# Antibody variants against an AMMECR1 domain-containing protein

The target is an AMMECR1 domain-containing protein: MGIELARYAKRKVASALGQRVDATPIIVEGRSVDGAFVTITIENNLRGCMGYVGVRQPLLKAVERAAMAAAFEDPRFPPLRSGELPLSVFEVTLLGPLRPLASRAPQELAASIQLGVHGLLVRRMGFSGLLLPQVAVEYGWGASEFLSQTCLKAGLPEDCWCQPDTEVYLFEGKWFSESG

The starting antibody Fv, numbered sequentially along each chain: VH: EVQLVESGGGLVQPGGSLRLSCAASGFIFRIYYMNWVRQAPGKGLEWVGEIETKFYGATTHYAESVKGRFTISRDDSKNSLYLQMNSLKTEDTAVYYCARIYRPGMGVWINSGHKEPWGQGTTVTVSS VL: DIVMTQTPLSLSVTPGQPASISCKSSQSLKTPLGTNWLNWVLQKPGQSPQRLIYEAKYRDSGVPDRFSGSGSGTDFTLKISRVEAEDVGVYYCMQTFDPPTFGQGTKLEIK

Folding the sequences together gives this model.
Amino acid sequence: MGIELARYAKRKVASALGQRVDATPIIVEGRSVDGAFVTITIENNLRGCMGYVGVRQPLLKAVERAAMAAAFEDPRFPPLRSGELPLSVFEVTLLGPLRPLASRAPQELAASIQLGVHGLLVRRMGFSGLLLPQVAVEYGWGASEFLSQTCLKAGLPEDCWCQPDTEVYLFEGKWFSESG
Amino acid sequence: EVQLVESGGGLVQPGGSLRLSCAASGFIFRIYYMNWVRQAPGKGLEWVGEIETKFYGATTHYAESVKGRFTISRDDSKNSLYLQMNSLKTEDTAVYYCARIYRPGMGVWINSGHKEPWGQGTTVTVSS
Amino acid sequence: DIVMTQTPLSLSVTPGQPASISCKSSQSLKTPLGTNWLNWVLQKPGQSPQRLIYEAKYRDSGVPDRFSGSGSGTDFTLKISRVEAEDVGVYYCMQTFDPPTFGQGTKLEIK
Repeated sequence: MGIELARYAKRKVASALGQRVDATPIIVEGRSVDGAFVTITIENNLRGCMGYVGVRQPLLKAVERAAMAAAFEDPRFPPLRSGELPLSVFEVTLLGPLRPLASRAPQELAASIQLGVHGLLVRRMGFSGLLLPQVAVEYGWGASEFLSQTCLKAGLPEDCWCQPDTEVYLFEGKWFSESG
Repeated sequence: EVQLVESGGGLVQPGGSLRLSCAASGFIFRIYYMNWVRQAPGKGLEWVGEIETKFYGATTHYAESVKGRFTISRDDSKNSLYLQMNSLKTEDTAVYYCARIYRPGMGVWINSGHKEPWGQGTTVTVSS
Repeated sequence: DIVMTQTPLSLSVTPGQPASISCKSSQSLKTPLGTNWLNWVLQKPGQSPQRLIYEAKYRDSGVPDRFSGSGSGTDFTLKISRVEAEDVGVYYCMQTFDPPTFGQGTKLEIK
């Protein structure tokens, strides 16, 4: 199921690049999600990671839009080229509901984070950043560093999560790679 | 500095056609939805339509008042937005603005706090 | 389409006095994140529109702090604590939850 979603994401990008793709539908009927992200890596290096959160939408539409964003609209990278596609590995992350942590003192905020389980969304003054649960584990970050890196992802000062008007959300996610 | 510059306005007879252009600079054009908004003389602002990014198929959406008559297109290599107006009516007389308007669900995690300038507009007059 | 209704459509204000403009939407502009996708736009005489307030409450850079936005869901308010001569123009609320739509505009004049 999850591997099929990652392959579906890759097929949609392949189609956008003008390649012929298998049109066989996947088996997910009527499912909706609170968010989806697609991560593209080449040789284990990030090549794109984008997604949608905060709007419940049909699963396949969420995954398709996230795939297109990750491949073509991540401002950190030029658009994915067709020659890069065979070298790429696609990963889909499905997000559960967002839980706000507003009105918490910084120490309580950090203590609320379960590394490897929670992802973070930080928003302040219309600037936002999101880091998926697996990122903290991959880099070996503690909760305070995870919060700081999420602020940096938003283009905010690394300590902005300590400010009372900064919105911080937790979410859980399940992720699936095309390569298992 | 983000800049949007419209051009191509003029006088045209009812039933005629006109093509407007918008030159964009100071931002990564290909990752943004782009919009046309118009203002008839003495009237308020009216959204005309939008075009999504190329990789979402450059899908367009239009206000009902212009649907079937107007076509929005983009050329990301030239950082340019276009509005092709056909079967023009006197009601289409307006100043036309191009605008970068951020809204949720646009496929990128873009910060709404960045400035969203409007162009200076180009005038279209549809008159006999 | 989301219909935006502004009141009043016209204001005449003595300099230094407050002004308040109401905007109602035909459906909620609030996402599950709690963000309200409502902007306030000012068009000064002879000028292009400019965004003043985004996400219902945040001032754009360079906007004086006498402007404030508030509200949530379907009901929104723009306040000017002390109107100055440079504030004349037409104020629009604009929803960005869906493809954009505008209120009718509120013309602010100085008495």

All structures and effects on binding here are computed, so they are plausible estimates and not measurements.

## Design 1

What does heavy V108L/G113H, in CDR-H3, do to the starting sequence?

Prediction: The modelled interaction gets weaker. Heavy Val108 originally grazes target Met50 and Glu73, while heavy Gly113 skims target Met125, Gly126 and Phe127. With both enlarged, the antibody cannot be placed reliably, perhaps because one or both lack room. The starting sequence remains the parent.

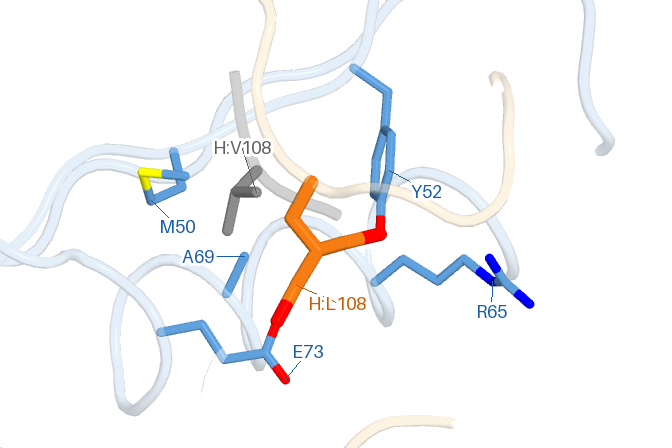
Heavy V108L is shown with the old side chain gray, the new one orange, and target residues including Met50 and Glu73 blue. Throughout, dashed lines are the polar contacts of just the one model drawn; the description keeps to bonds found in a majority of the models.

## Design 2

How does heavy T53Y, in CDR-H2, fare?

Prediction: It is computed to be unfavorable and is dropped. Heavy Thr53 both hydrogen-bonds to and rests against Glu73 on a target helix, whereas tyrosine gives no dependable pose. Both have a hydroxyl, but the ring probably holds it too far out to serve the same partner.

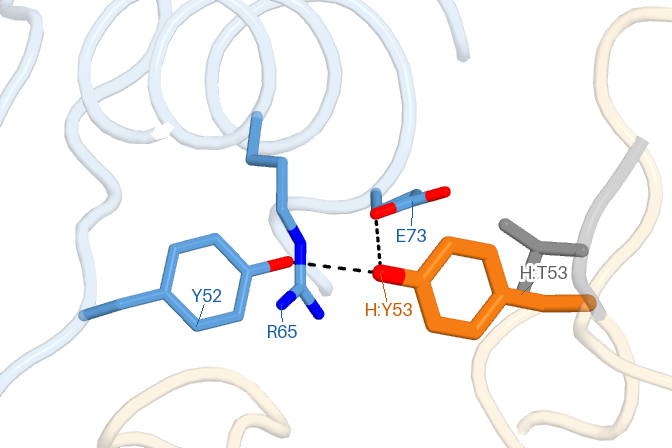
Heavy T53Y is shown with target Tyr52, Arg65 and Glu73.

## Design 3

What follows from heavy F55Y in CDR-H2 with light P32L in CDR-L1?

Prediction: The modelled interaction gets stronger. Heavy Tyr55 keeps phenylalanine's contact with target Phe72 and adds Glu73. Light Pro32 only brushed target Gly54, but leucine lies against Gly54, Val55 and Arg56 and forms a backbone hydrogen bond with Gly54, plausibly using the amide hydrogen that proline lacks. Light Thr35 loses its hydrogen bond to target Arg123. Either change could account for the gain, and both enter the parent sequence.

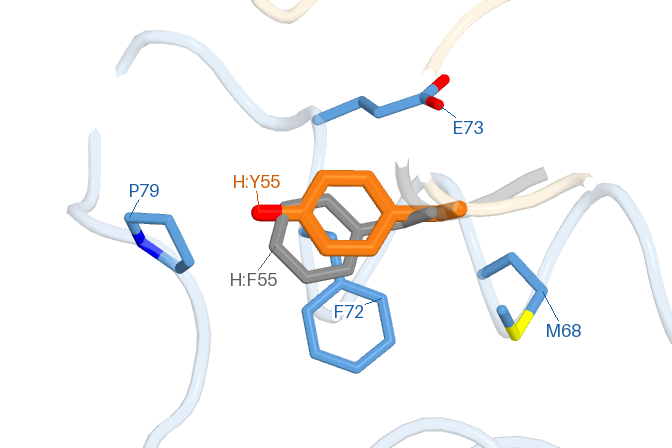
Heavy F55Y is shown with target Met68, Phe72 and Glu73.

## Design 4

What happens with heavy H114V in CDR-H3 and light L32V in CDR-L1?

Prediction: The pair is computed to be roughly neutral. Heavy Val114 meets target Phe127 as histidine did. The shorter light Val32 touches only target Gly54 and loses the backbone bond, and heavy Trp109 leaves target Arg76. The contacts do not explain why these losses cost so little. The parent sequence stays.

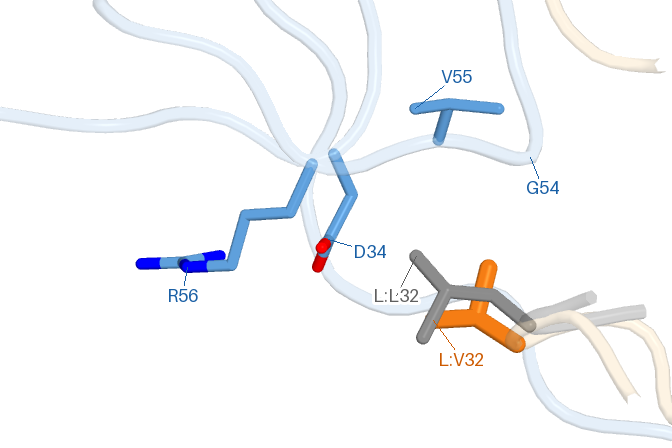
Light L32V is shown with target Gly54, Val55 and Arg56.

## Design 5

What is the effect of heavy I31M/Y56W, in CDR-H1 and CDR-H2?

Prediction: The modelled interaction weakens. Heavy Met31 keeps isoleucine's contact with target Pro75 but loses Glu73. Heavy Trp56 still covers target Arg65 and Met68 and adds Glu64, yet gives up tyrosine's hydrogen bond to the Arg65 backbone. Heavy Trp109 also parts from target Arg76 and Lys153. The extra aromatic surface apparently cannot repay these losses, and neither change is kept.

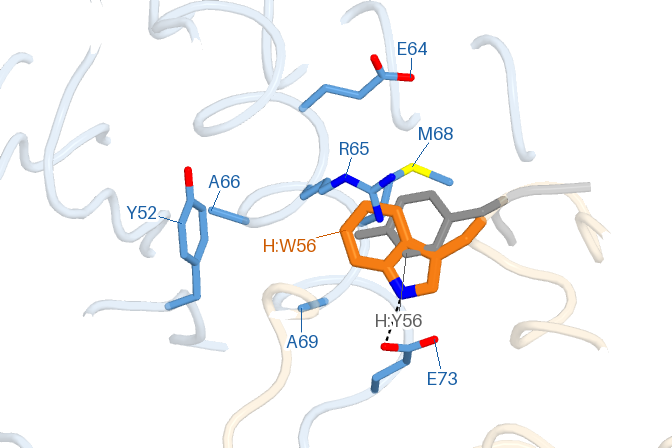
Heavy Y56W is shown with target Glu64, Arg65 and Met68.

## Design 6

How does heavy N111L, in CDR-H3, compare with the parent sequence?

Prediction: It is computed to be strongly unfavorable and is discarded. Heavy Asn111 sits against Phe127 on a target strand and hydrogen-bonds to the backbone of neighboring Ser128. Leucine yields no reliable complex. It is similar in size but has no polar side-chain atoms, which suggests that the hydrogen bond matters.

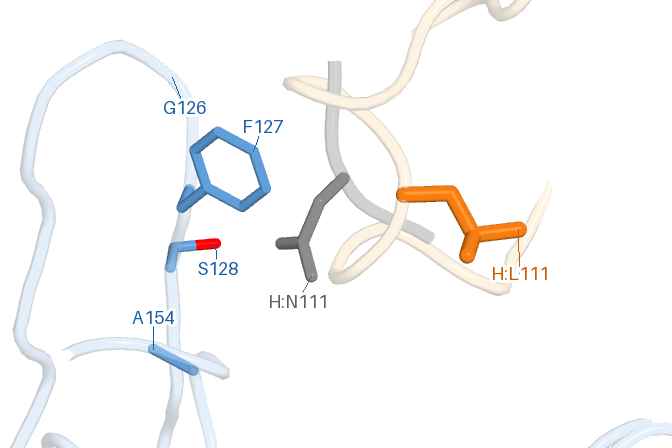
Heavy N111L is shown with target Gly126, Phe127 and Ser128.

## Design 7

What comes of heavy Y55W in CDR-H2 with light Y54I in the framework?

Prediction: The modelled interaction gets weaker, so the parent sequence stands. Heavy Trp55 adds target Met68 to tyrosine's contacts with Phe72 and Glu73. Light Tyr54 had pressed on target Met125 and hydrogen-bonded to its backbone, while isoleucine makes no lasting contact. That loss may outweigh the gains, including a salt bridge from light Lys57 to target Glu167, although the tryptophan could also be responsible.

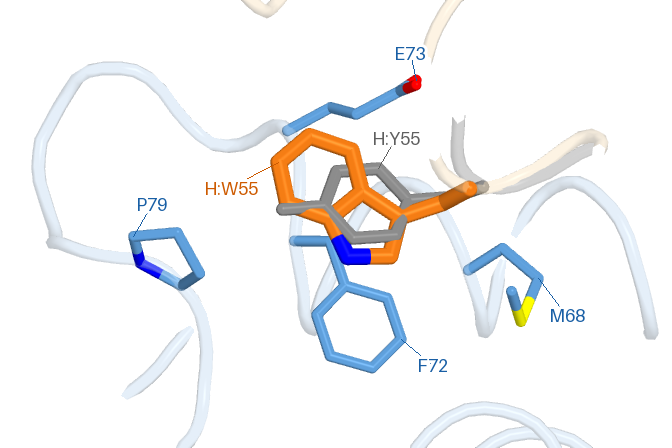
Heavy Y55W is shown with target Met68, Phe72 and Glu73.

## Design 8

What do heavy Y55F in CDR-H2 and light L32M in CDR-L1 do together?

Prediction: They are computed to be unfavorable. Heavy Phe55 retains target Phe72 but loses Glu73. Light Met32 touches only target Gly54, without leucine's backbone bond or its reach to Val55 and Arg56. Both sites give up contacts, so either may contribute, and neither change is adopted.

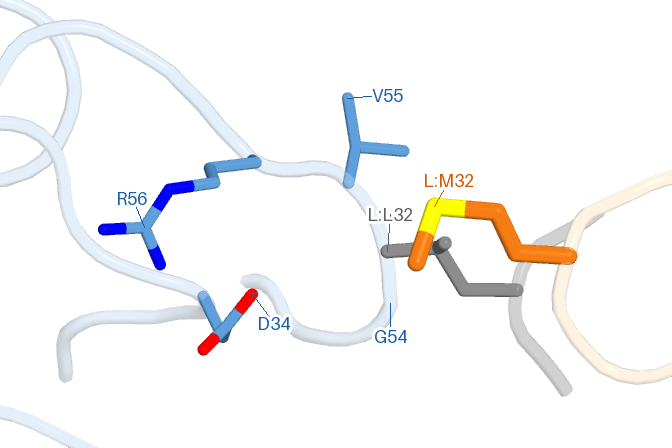
Light L32M is shown with target Gly54, Val55 and Arg56.

## Design 9

How does heavy Y33F in CDR-H1 fare alongside light Y58T in CDR-L2?

Prediction: The modelled interaction gets much weaker. In the parent sequence, heavy Tyr33 hydrogen-bonds to target Arg65 and light Tyr58 leans on target Met125. The variant has no trustworthy pose. Losing the first residue's hydroxyl or the second's ring could explain this, and both tyrosines stay.

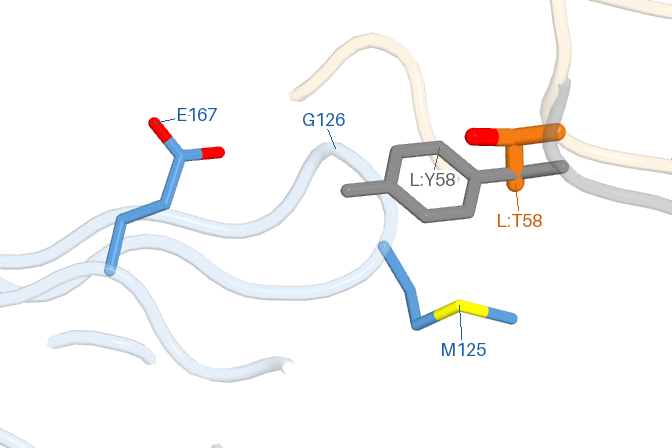
Light Y58T is shown with target Met125, Gly126 and Glu167.

## Design 10

What does heavy N111Y do in CDR-H3?

Prediction: This change is computed to be unfavorable and is set aside. Asparagine's contacts with target Phe127 and the Ser128 backbone give way to an uncertain pose. Tyrosine costs less than leucine did, but together they suggest that this site prefers a short polar side chain.

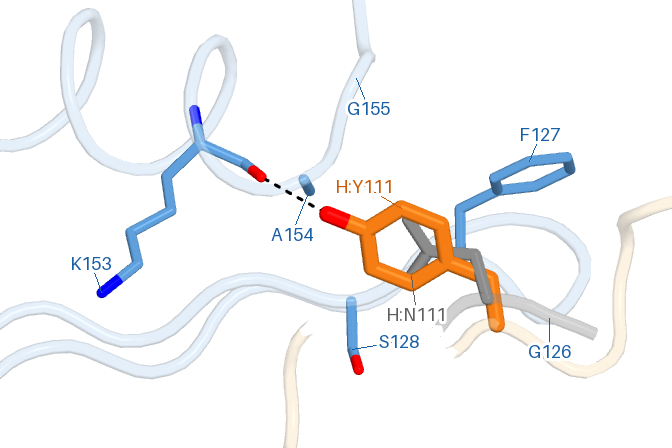
Heavy N111Y is shown with target Phe127, Ser128 and Lys153.

## Design 11

What results from heavy G107F in CDR-H3 with light Y58M in CDR-L2?

Prediction: The modelled interaction becomes far weaker, and the pair is dropped. Heavy Gly107 lies at the edge of contact with target Met50, Gly51 and Tyr52, and light Tyr58 rests on target Met125. No convincing pose emerges after the changes. Both designs replacing light Tyr58 fare very poorly, hinting that its ring matters, though neither isolates it.

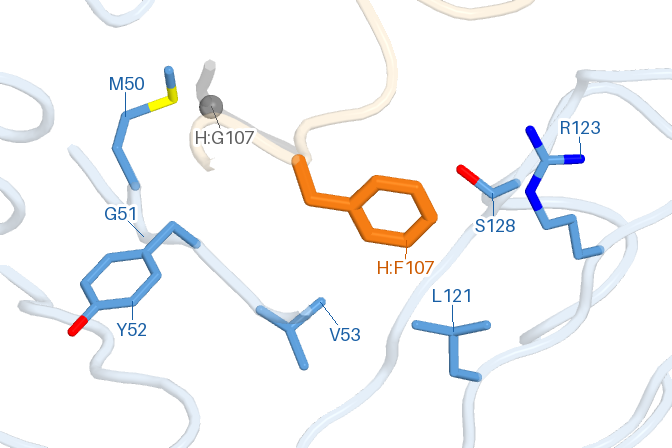
Heavy G107F is shown with target Met50, Gly51 and Tyr52.

## Design 12

What is the effect of heavy M106V/G107M, in CDR-H3?

Prediction: The modelled interaction is about unchanged. Heavy Val106, like the methionine it replaces, stays marginal near target Tyr52. Heavy Met107 settles against target Met50, which glycine only grazed, so a flexible side chain can evidently fit here. Light Thr35 gains contact with target Arg123, but heavy Gly113 loses its backbone bond to target Gly126. These shifts may cancel, and the parent sequence stays.

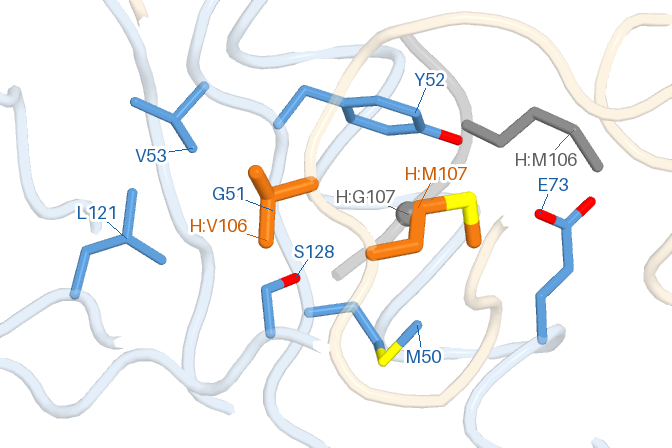
Heavy M106V/G107M is shown with target Met50, Gly51 and Tyr52.

## Design 13

How does light T35I, in CDR-L1, fare?

Prediction: It is computed to be favorable and joins the parent sequence. Light Thr35 scarcely reaches Arg123 on a target strand, whereas isoleucine packs against it. Arginine has a hydrocarbon stretch beneath its charged tip, which probably suits the larger, nonpolar neighbor.

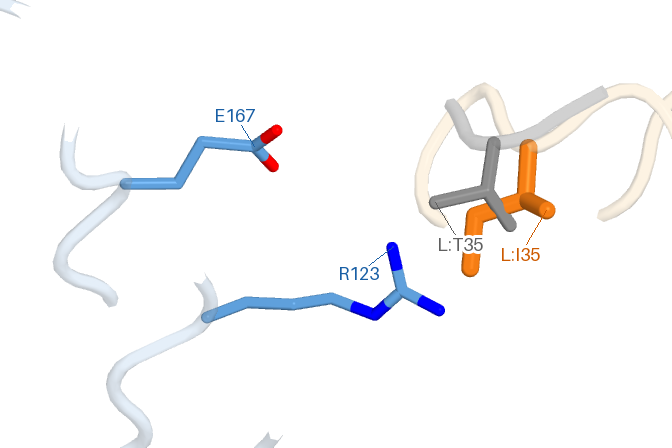
Light T35I is shown with target Arg123 and Glu167.

## Design 14

What happens with heavy G105R/W109L, in CDR-H3?

Prediction: The pair is computed to be about neutral and is not kept. Heavy Gly105 bonded through its backbone to target Arg65, while arginine merely brushes target Tyr52 and Glu73. Heavy Trp109 hydrogen-bonded to the target's Cys49 backbone and lay against Met50, Pro75, Arg76 and Lys153, while leucine just grazes Ser128. Heavy Asn111 also loses a bond to that serine. The contacts leave this tolerance unexplained.

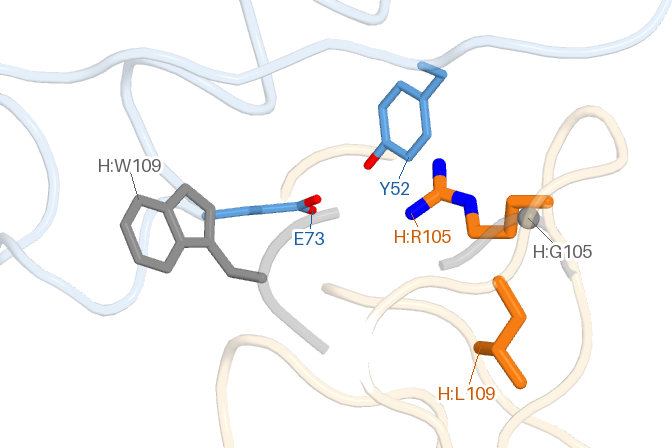
Heavy G105R/W109L is shown with target Tyr52 and Glu73, the old binder overlaid on the new pose.

## Design 15

What does heavy H114I do in CDR-H3?

Prediction: The modelled interaction stays about the same. Isoleucine takes over histidine's contact with target Phe127, so that contact does not seem to need a ring. Heavy Asn111 loses a hydrogen bond to target Ser128, and heavy Gly113 loses one to target Gly126, with little net effect. The parent sequence is retained.

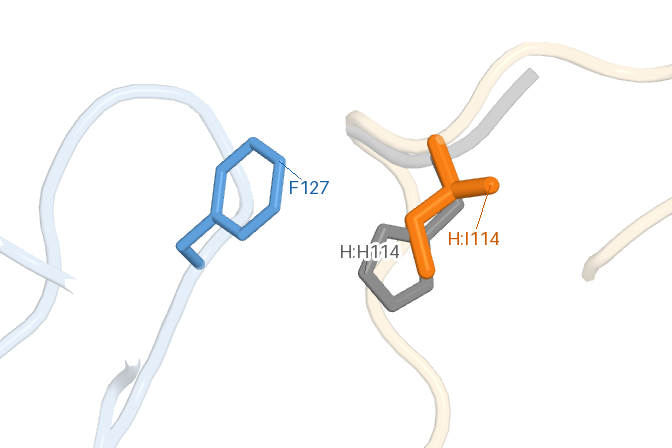
Heavy H114I is shown with target Phe127.

## Design 16

What follows from heavy Y56Q/H114E, in CDR-H2 and CDR-H3?

Prediction: The modelled interaction gets much stronger, and both changes are kept. Heavy Tyr56 lay against target Arg65 and Met68. Glutamine stays on Arg65 and hydrogen-bonds to both its backbone and target Tyr52, while heavy Tyr55 picks up Met68. Heavy Glu114 largely gives up histidine's contact with target Phe127, and heavy Asn111 loses its bond to the side chain of target Ser128. Glutamine's flexible amide, both donor and acceptor, is a plausible source of the gain, but neither change is tested alone.

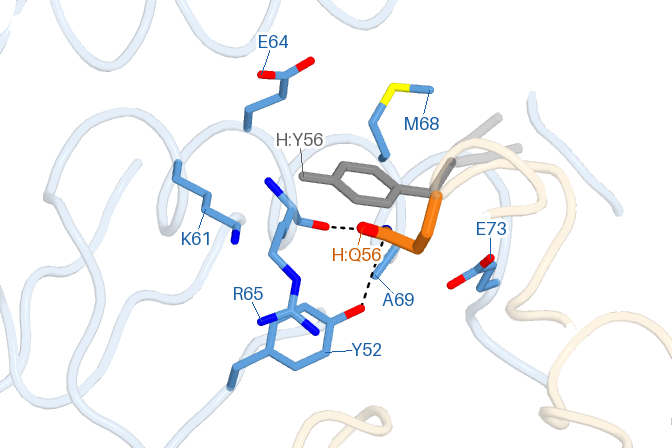
Heavy Y56Q is shown with target Tyr52, Arg65 and Met68.

## What the target wants

Design 16 is the best overall and is predicted to bind far better than the start. It carries heavy F55Y/Y56Q/H114E and light P32L/T35I: VH: EVQLVESGGGLVQPGGSLRLSCAASGFIFRIYYMNWVRQAPGKGLEWVGEIETKYQGATTHYAESVKGRFTISRDDSKNSLYLQMNSLKTEDTAVYYCARIYRPGMGVWINSGEKEPWGQGTTVTVSS VL: DIVMTQTPLSLSVTPGQPASISCKSSQSLKTLLGINWLNWVLQKPGQSPQRLIYEAKYRDSGVPDRFSGSGSGTDFTLKISRVEAEDVGVYYCMQTFDPPTFGQGTKLEIK

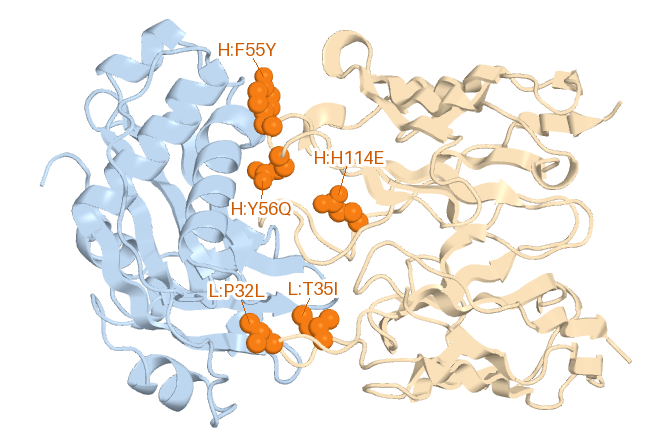
The final complex is shown with the target pale blue, the binder pale orange, and side chains that differ from the start as orange spheres.

Around the target's helical Arg65, Phe72 and Glu73, the predictions favor a small hydrogen-bonding residue at heavy 53, tyrosine at heavy 55, and glutamine at heavy 56, the last tested only with heavy Glu114. Heavy Ile28, Arg30 and Ile31 cover the adjoining target loop around Pro75 and Pro79.

Along target Met125 to Ser128, they favor backbone hydrogen bonds, from the short polar heavy Asn111 and its neighbors Ser112 and Gly113, plus the aromatic light Tyr54 and Tyr58 against Met125. Target Arg123 is best served by nonpolar light Ile35 alongside a salt bridge from light Glu55. Nearby, light Leu33 covers target Leu98 and Tyr169.

The predictions argue against tyrosine at heavy 53 and against leucine or tyrosine at heavy 111. Less certainly, since the changes come in pairs, they discourage replacing light Tyr54, light Tyr58 or heavy Tyr33, placing tryptophan at heavy 55 or 56, and enlarging heavy 108 and 113 together. Heavy 114 accepts varied side chains, and heavy Trp109 shows that a residue with extensive modelled contacts need not be indispensable.